Researcher: The binder, an antibody Fv, covers a mostly helical surface of a RelE/ParE family toxin from a Chloroflexota bacterium.

Target: MSYRLGISSSAEREMRALSKDILQRIHQRISRLQEQPFAAGTRKLAGGSGYRVRVGDYRIIYVVDQADPAVTIVHVRHRREAYR

Starting binder: VH: EVQLQQSGPELVQPGASVKISCKTSGYNFNSYDTHWVKQSHGKSLEWIGGILTYFDITSYKQSFKDKATLTVDKSSSTAYMELNSLTSEDSAVYYCATFSTLYWGQGTLVTVSA VL: DILLTQSPAILSVSPGERVSFSCRASQSVDDELHWFQQRINGSPRLLIEYATHSLSGIPSRFSGSGSGTDFTLTINSVESEDIADYYCQQTQDSPLTFGSGTKLEIK

Predicted complex (target, then binder):
């Protein structure tokens, strides 16, 4: 079952700032999350309903609405960034 | 259900060009990638390039940079690949794929006659 | 470019046997290694993504293992419908690359 993809304004800006090669890898993982949003390698974020998956030194932060169904990408951030 | 329907087989002369279409349905075309893959006689799979439509980014394997041109028509949800200056080495089956090569078209046979 | 070396080129087994396909990468691809099946006259079909994760609808007899440079696809009890070519693909680095494939034959 494929989940509908949403990309927040913040995530879109963050993704467009990536190098072409990193963006391709990030988009690759996002495309597969839509088929398997809870696959191994995902981590439920503490204190919230969001999820995280790693791609190299980057983290994709997303939320899942199983009733829609939809996956919304909220942030794409380097692990060194101090953002919430 | 995601579907990718490719244009039919092509028999062409050396030096000509061919444009293969990949008409898609069952997903938001603008939110996903489209990749093109060559399969030569003898069953090698070789990535040609891809388009991240949402971000307007096209990438090519270096060996195909002067051979293939990838485009999309967002209004018809159709991806295209044009192959130019065809030689017998270009005879192959060509596939389009999406969702990071999860869903594939049926393939388009290109035969370049001597 | 990351070279994927598949071995052997041909596997010939009897129905019900366990079979393993090897894929070795020329450099680490972490878990970004995927397995495809291609039956004669068919399009490639994704079986296993990210080394170990089976796609929905893939028979449970298929499993994947490995990380880094050494990867294995296993069929724990081969069936006649499994006659096909099997390819690994990496997506760690551009250009995306495929292995040369392993042909599965049933005796």
């Amino acid at each position: 079952m494929s989940y509908r993809l949403g990309i927040s304004s913040s995530a879109e800006r963050e993704m467009r700032a990536l190098s072409k090669d990193i963006l391709q890898r990030i988009h690759q993982r996002i495309s597969r999350l839509q088929e398997q949003p809870f696959a191994a390698g995902t981590r439920k974020l503490a204190g919230g309903s969001g999820y995280r998956v790693r791609v190299g030194d980057y983290r994709i932060i997303y939320v899942v609405d199983q009733a829609d169904p939809a996956v919304t990408i909220v942030h794409v951030r380097h692990r060194r960034e101090a953002y919430r | 259900e995601v579907q990718l329907q490719q244009s039919g087989p092509e028999l062409v002369q050396p030096g000509a060009s061919v444009k293969i279409s990949c008409k898609t349905s069952g997903y938001n075309f603008n939110s996903y990638d489209t990749h093109w893959v060559k399969q030569s006689h003898g069953k090698s799979l070789e990535w040609i390039g891809g388009i991240l439509t949402y971000f307007d980014i096209t990438s090519y394997k270096q060996s195909f940079k002067d051979k293939a041109t990838l485009t999309v028509d967002k209004s018809s949800s159709t991806a295209y690949m044009e192959l130019n200056s065809l030689t017998s080495e270009d005879s192959a089956v060509y596939y389009c794929a999406t969702f990071s090569t999860l869903y594939w078209g049926q393939g388009t046979l290109v035969t370049v006659s001597a | 470019d990351i070279l994927l070396t598949q071995s052997p080129a041909i596997l010939s087994v009897s129905p019900g046997e366990r079979v393993s396909f090897s894929c070795r990468a020329s450099q680490s691809v972490d878990d970004e290694l995927h397995w495809f099946q291609q039956r004669i006259n068919g399009s490639p079909r994704l079986l296993i993504e990210y080394a170990t994760h089976s796609l929905s609808g893939i028979p449970s007899r298929f499993s994947g293992s490995g990380s880094g440079t050494d990867f294995t696809l296993t069929i724990n009890s081969v069936e006649s419908e499994d006659i096909a070519d099997y390819y690994c693909q990496q997506t760690q680095d551009s250009p995306l690359t495929f292995g040369s494939g392993t042909k599965l034959e049933i005796k």

Modeller: All structures and binding effects here are predicted, not measured. Numbering is sequential along each chain. Binder residues carry VH or VL, and the rest are the target's.

Researcher: Is predicted binding worse or better with VL E32→D and VL Y50→D?

Modeller: Far worse. Originally, VL E32 in CDR-L1 forms a salt bridge with R25, and VL Y50 in CDR-L2 lies against R29 and R32. Aspartates could complement these arginines but may be too short. No reliable pose emerges, so the cause is uncertain.

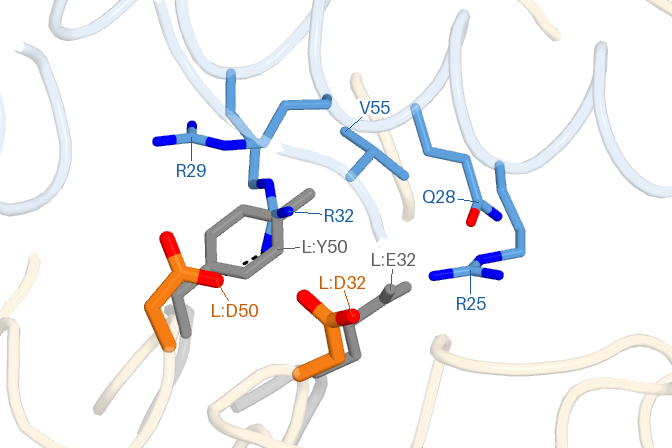
VL Y50→D and VL E32→D with R25, Q28, R29 and R32; old side chains are gray, new ones orange and target residues blue. Here and below, any dashes link polar atoms that lie close in one sampled model; the text counts only contacts that most of the models share.

Researcher: Is a design with VH D33→L and VH S59→Q predicted to bind worse than the baseline?

Modeller: Yes, far worse. VH D33 in CDR-H1 rests on H27, and VH S59 in CDR-H2 hydrogen-bonds to Q24. The new binder cannot be placed with confidence, leaving the loss unexplained. The starting design remains the baseline.

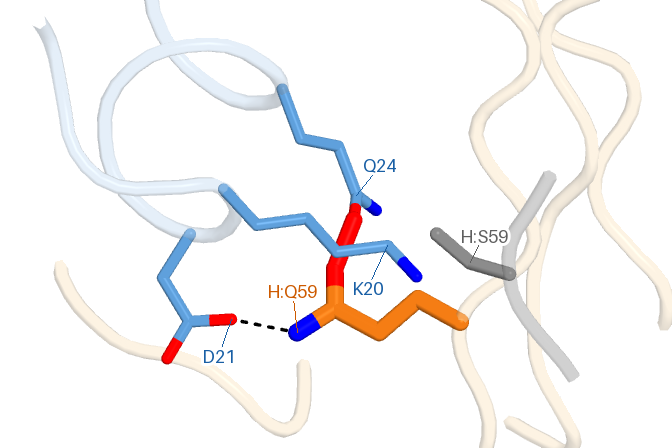
VH S59→Q with K20, D21 and Q24.

Researcher: Does VL D93→S retain, exceed or fall short of the baseline's predicted binding?

Modeller: It exceeds it and is carried forward. Neither residue at this CDR-L3 position touches the target consistently, so contacts don't explain the gain. Removing a negative charge may matter.

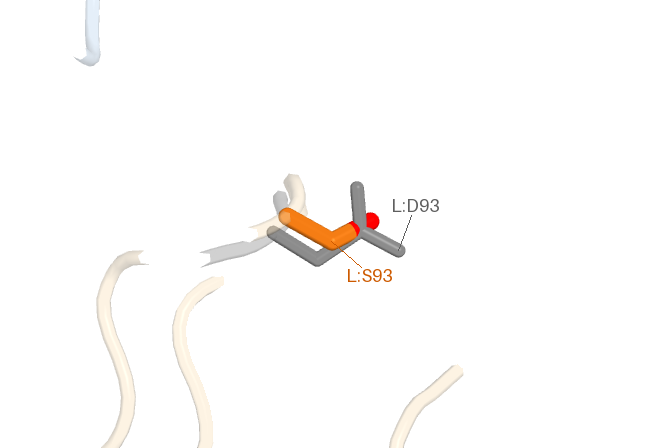
VL D93→S, with no target residue close enough to draw.

Researcher: Verdict on VH S100→A with VL Q92→Y?

Modeller: Beneficial in the prediction, and both join the baseline. In CDR-H3, alanine keeps serine's packing on Q28 and its backbone hydrogen bond to R32, so the hydroxyl seems dispensable. In CDR-L3, tyrosine still leans on R25, although glutamine's backbone bond there goes, as does that of VH Y54 to R16. A ring may cover arginine better, but neither substitution is isolated.

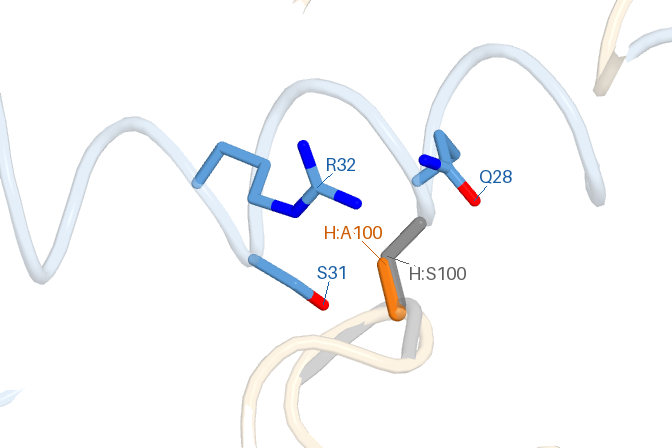
VH S100→A with Q28, S31 and R32 of the target.

Researcher: Worse or better with VH Y54→R and VH I57→L, both in CDR-H2?

Modeller: Neither; predicted binding is about unchanged, so the baseline stands. Tyrosine packs against I7 and E12 and hydrogen-bonds to E12. Arginine still reaches I7, forms a salt bridge with E12 and adds a backbone bond to R16, apparently a fair exchange. Leucine meets K20 as isoleucine does, while VH D33 loses touch with H27.

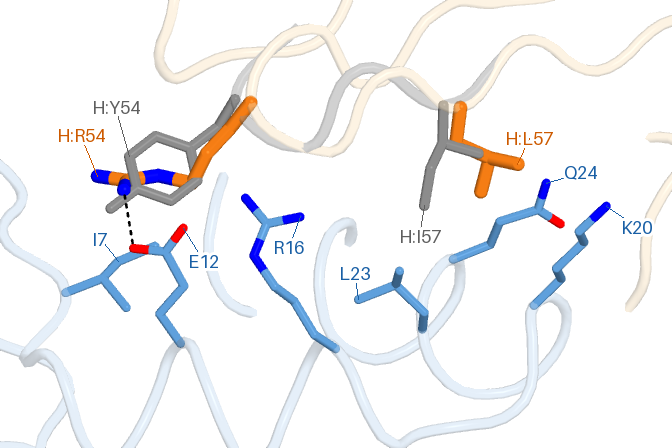
VH Y54→R and VH I57→L with I7, E12, R16, K20, L23 and Q24.

Researcher: Is the binder expected to be worse after VH F99→R and VL E32→F?

Modeller: No, better, and this becomes the baseline. In CDR-H3, VH R99 gives up phenylalanine's backbone bond to R32 but lies against E35 and pairs with its charge. VL F32 trades the R25 salt bridge for packing across R25 and Q28. Either could help. Elsewhere, VH S31 replaces VH Y32 in bonding to Q34, and VH A100 loses its bond to R32.

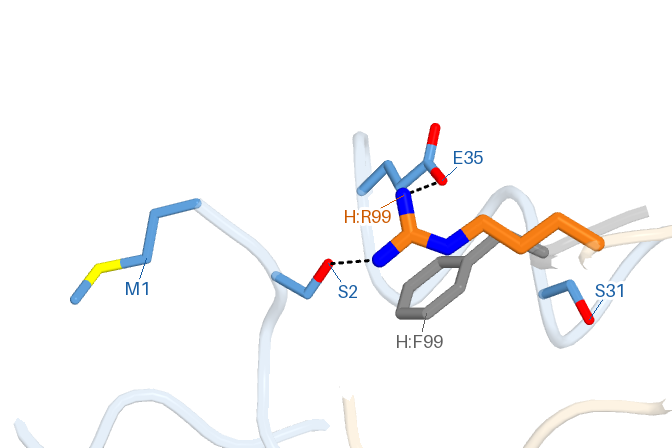
VH F99→R with M1, S2, S31 and E35 of the target.

Researcher: Does a design with VH R99→F and VH A100→S retain, exceed or fall short of that binding?

Modeller: It is predicted to fall short, so neither is kept. Phenylalanine settles against Q34, and the E35 salt bridge disappears. Serine recovers the backbone bond to R32, while VL Y50 loses a hydrogen bond to Q28. The result supports the arginine and alanine as a pair, plausibly through the charge match with E35.

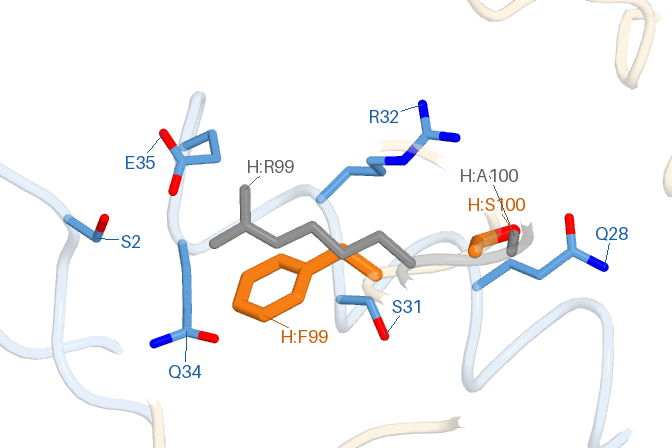
VH R99→F and VH A100→S with Q28, S31, R32, Q34 and E35 of the target.

Researcher: Verdict on VH L52→W with VL Y50→L?

Modeller: Strongly detrimental, as modelled. VH L52 in CDR-H2 fits against L23 and H27. Tryptophan sits on Q24 and H27 instead, and VH F55 loses H27 while gaining L23. VL L50 still touches R32 but has no hydroxyl to bond with Q28. Crowding, the missing bond or both may be responsible.

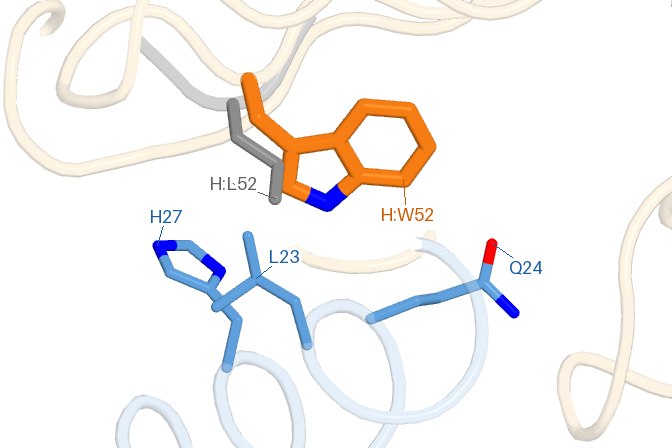
VH L52→W with L23, Q24 and H27.

Researcher: Is binding worse or better with VH T58→S and VL S93→T?

Modeller: Neither, in the prediction, and the baseline is unchanged. VH T58 in CDR-H2 only grazes K20, whereas serine makes a backbone bond to it. VL S93 hydrogen-bonds to D21 in the current baseline, and threonine does too. That suggests why the original aspartate suits this spot less: it would face another acid.

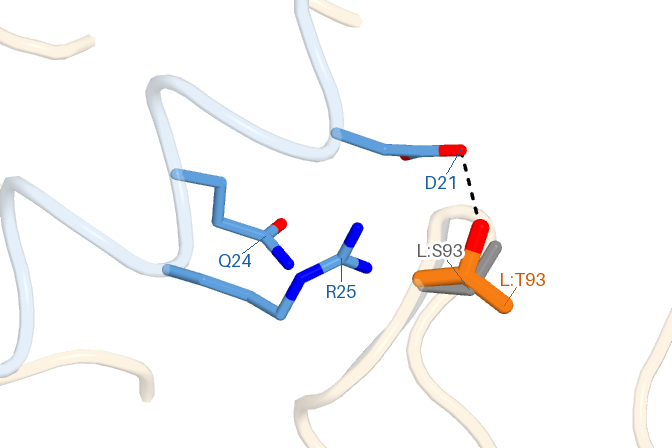
VL S93→T with D21, Q24 and R25.

Researcher: Does the binder fare worse after VH A100→M and VL T91→V?

Modeller: No, it is expected to bind about the same, and neither is adopted. Methionine extends alanine's contact with Q28 to Q24. In CDR-L3, valine keeps threonine's backbone bond to Q28 but replaces the side-chain hydrogen bond with packing. VH R99 also stops packing on E35, so gains and losses may cancel.

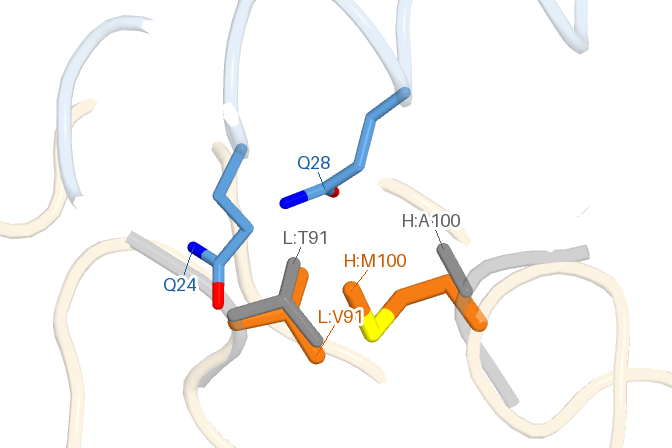
VL T91→V and VH A100→M with Q24 and Q28.

Researcher: Do VH S31→R and VL Y50→N together retain, exceed or fall short of the baseline's binding?

Modeller: They fall short in the prediction. VH S31 in CDR-H1 touches L5, hydrogen-bonds to Q34 and bonds through its backbone to H27. Arginine keeps the L5 and H27 contacts but exchanges Q34 for a bond to the L5 backbone. Asparagine bonds to R32, giving up tyrosine's packing there and its Q28 bond. All the replacements of VL Y50 so far hint that tyrosine matters, though each comes with another substitution.

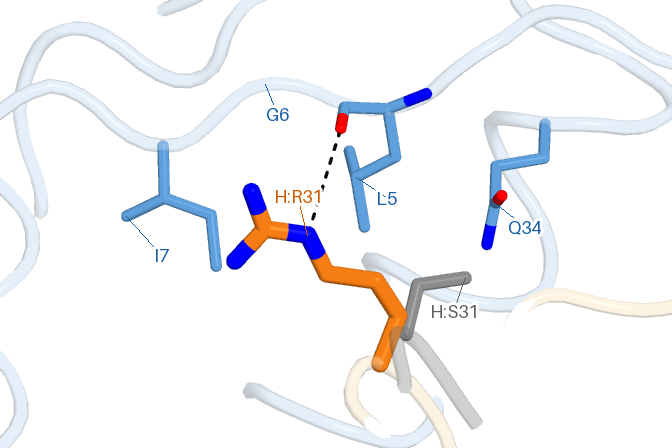
VH S31→R with L5, G6, I7 and Q34.

Researcher: Verdict on VH S31→Q with VH D33→W?

Modeller: Predicted to be detrimental. Glutamine, like arginine, reaches the L5 backbone and abandons Q34. Tryptophan rests on H27 as aspartate does. Between them, VH Y32 gains a bond to Q34 but loses its packing on Q34 and the target's S31, and VH L52 leaves L23. The added bulk may unseat this loop.

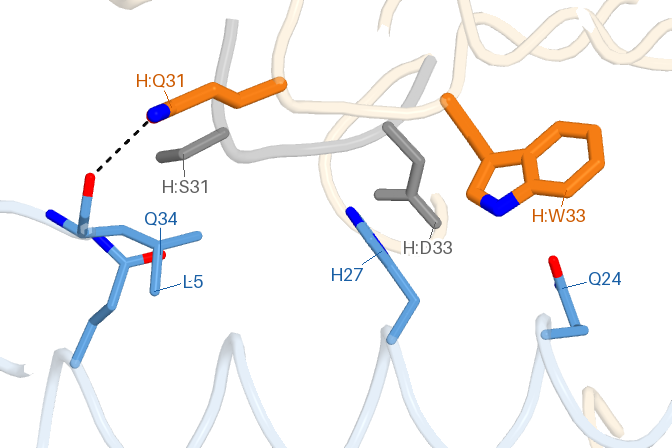
VH S31→Q and VH D33→W with L5, Q24, H27 and Q34.

Researcher: Worse or better with VH S59→W?

Modeller: Neither; computed binding stays level, and serine remains. It only brushes K20 in this baseline, while tryptophan lies against Q24. VL Y92 and VL S94 gain bonds to Q24 and D21. There seems to be room for bulk, but extra contacts don't guarantee an improvement.

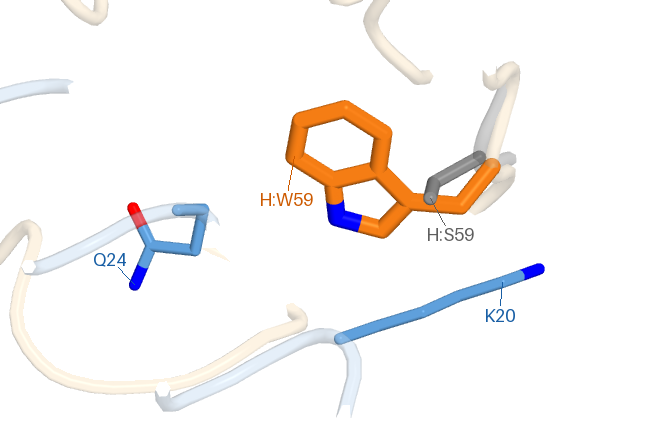
VH S59→W with K20 and Q24.

Researcher: Is the design with VH Y32→F and VH Y54→N a worse binder than the baseline?

Modeller: Yes, it is predicted to be worse. In CDR-H1, phenylalanine preserves tyrosine's packing on the target's S31 and Q34, though VH S31 loses its backbone bond to H27. Asparagine only skims L5, I7 and R16, forfeiting the hold on I7 and E12. Its short reach is the likelier cause.

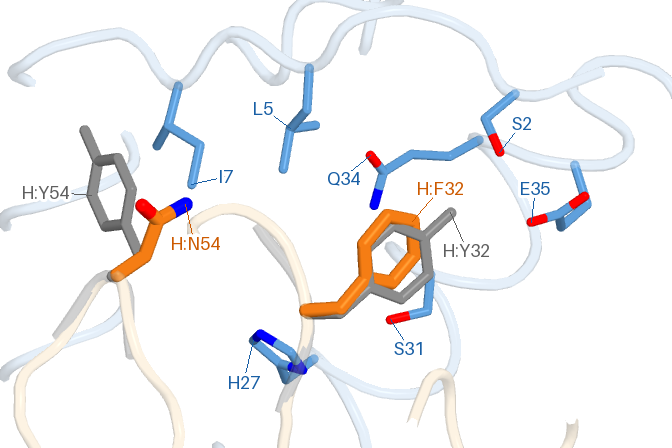
VH Y32→F and VH Y54→N with L5, I7, H27, S31 and Q34 of the target.

Researcher: With VH Y54→Q and VL Y92→F, does binding match, exceed or fall short of the baseline?

Modeller: It is predicted to fall far short. Glutamine hardly reaches I7 or E12, both of which tyrosine and arginine engage. VL Y92 both packs against R25 and makes a backbone bond to it in this baseline, and phenylalanine keeps only the bond. VH S31 and VL Y50 lose hydrogen bonds too, and a new salt bridge from framework VL E49 to R32 apparently cannot compensate.

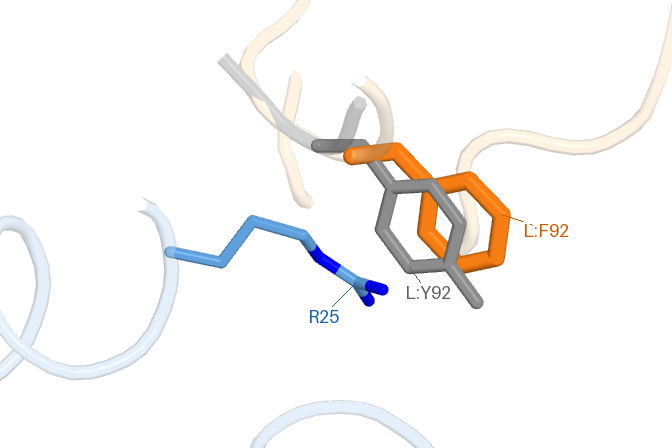
VL Y92→F with R25, the old binder laid onto the new pose.

Researcher: Which design is best overall?

Modeller: The one carrying VH F99→R, VH S100→A, VL E32→F, VL Q92→Y and VL D93→S. It is predicted to bind far better than the start, with a confidently modelled interface.

Its sequence: VH: EVQLQQSGPELVQPGASVKISCKTSGYNFNSYDTHWVKQSHGKSLEWIGGILTYFDITSYKQSFKDKATLTVDKSSSTAYMELNSLTSEDSAVYYCATRATLYWGQGTLVTVSA VL: DILLTQSPAILSVSPGERVSFSCRASQSVDDFLHWFQQRINGSPRLLIEYATHSLSGIPSRFSGSGSGTDFTLTINSVESEDIADYYCQQTYSSPLTFGSGTKLEIK

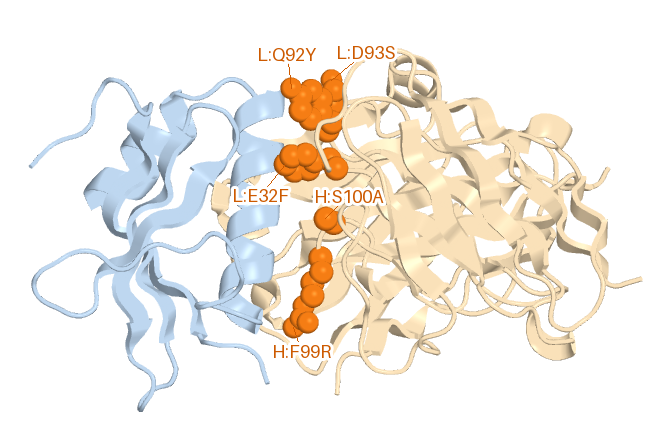
The final complex, with the target pale blue, the binder pale orange and side chains that differ from the start as orange spheres.

Researcher: What does this target want from a binder?

Modeller: The predictions favor aromatic cover over R25, Q28 and R32, from VL F32, VL Y92 and VL Y50, whose hydroxyl also bonds to Q28. Acidic residues want partners: a positive VH R99 for E35, and serine or threonine at VL 93 for D21. VH 54 appears to need enough reach for both I7 and E12, as with tyrosine or arginine.

Around H27, the favored arrangement keeps VH S31, VH D33 and VH L52 modest in size, with VH F55 covering M15, R16 and H27. VH A100 and VL T91 meet Q28 and seem to tolerate some change, as do VH 57 to 59 near K20 and Q24.

The predictions argue against bulk at VH 31, 33 and 52, amides at VH 54, replacing VL Y50, and an acid at VL 93. Only the last rests on a lone substitution, so the others are less certain.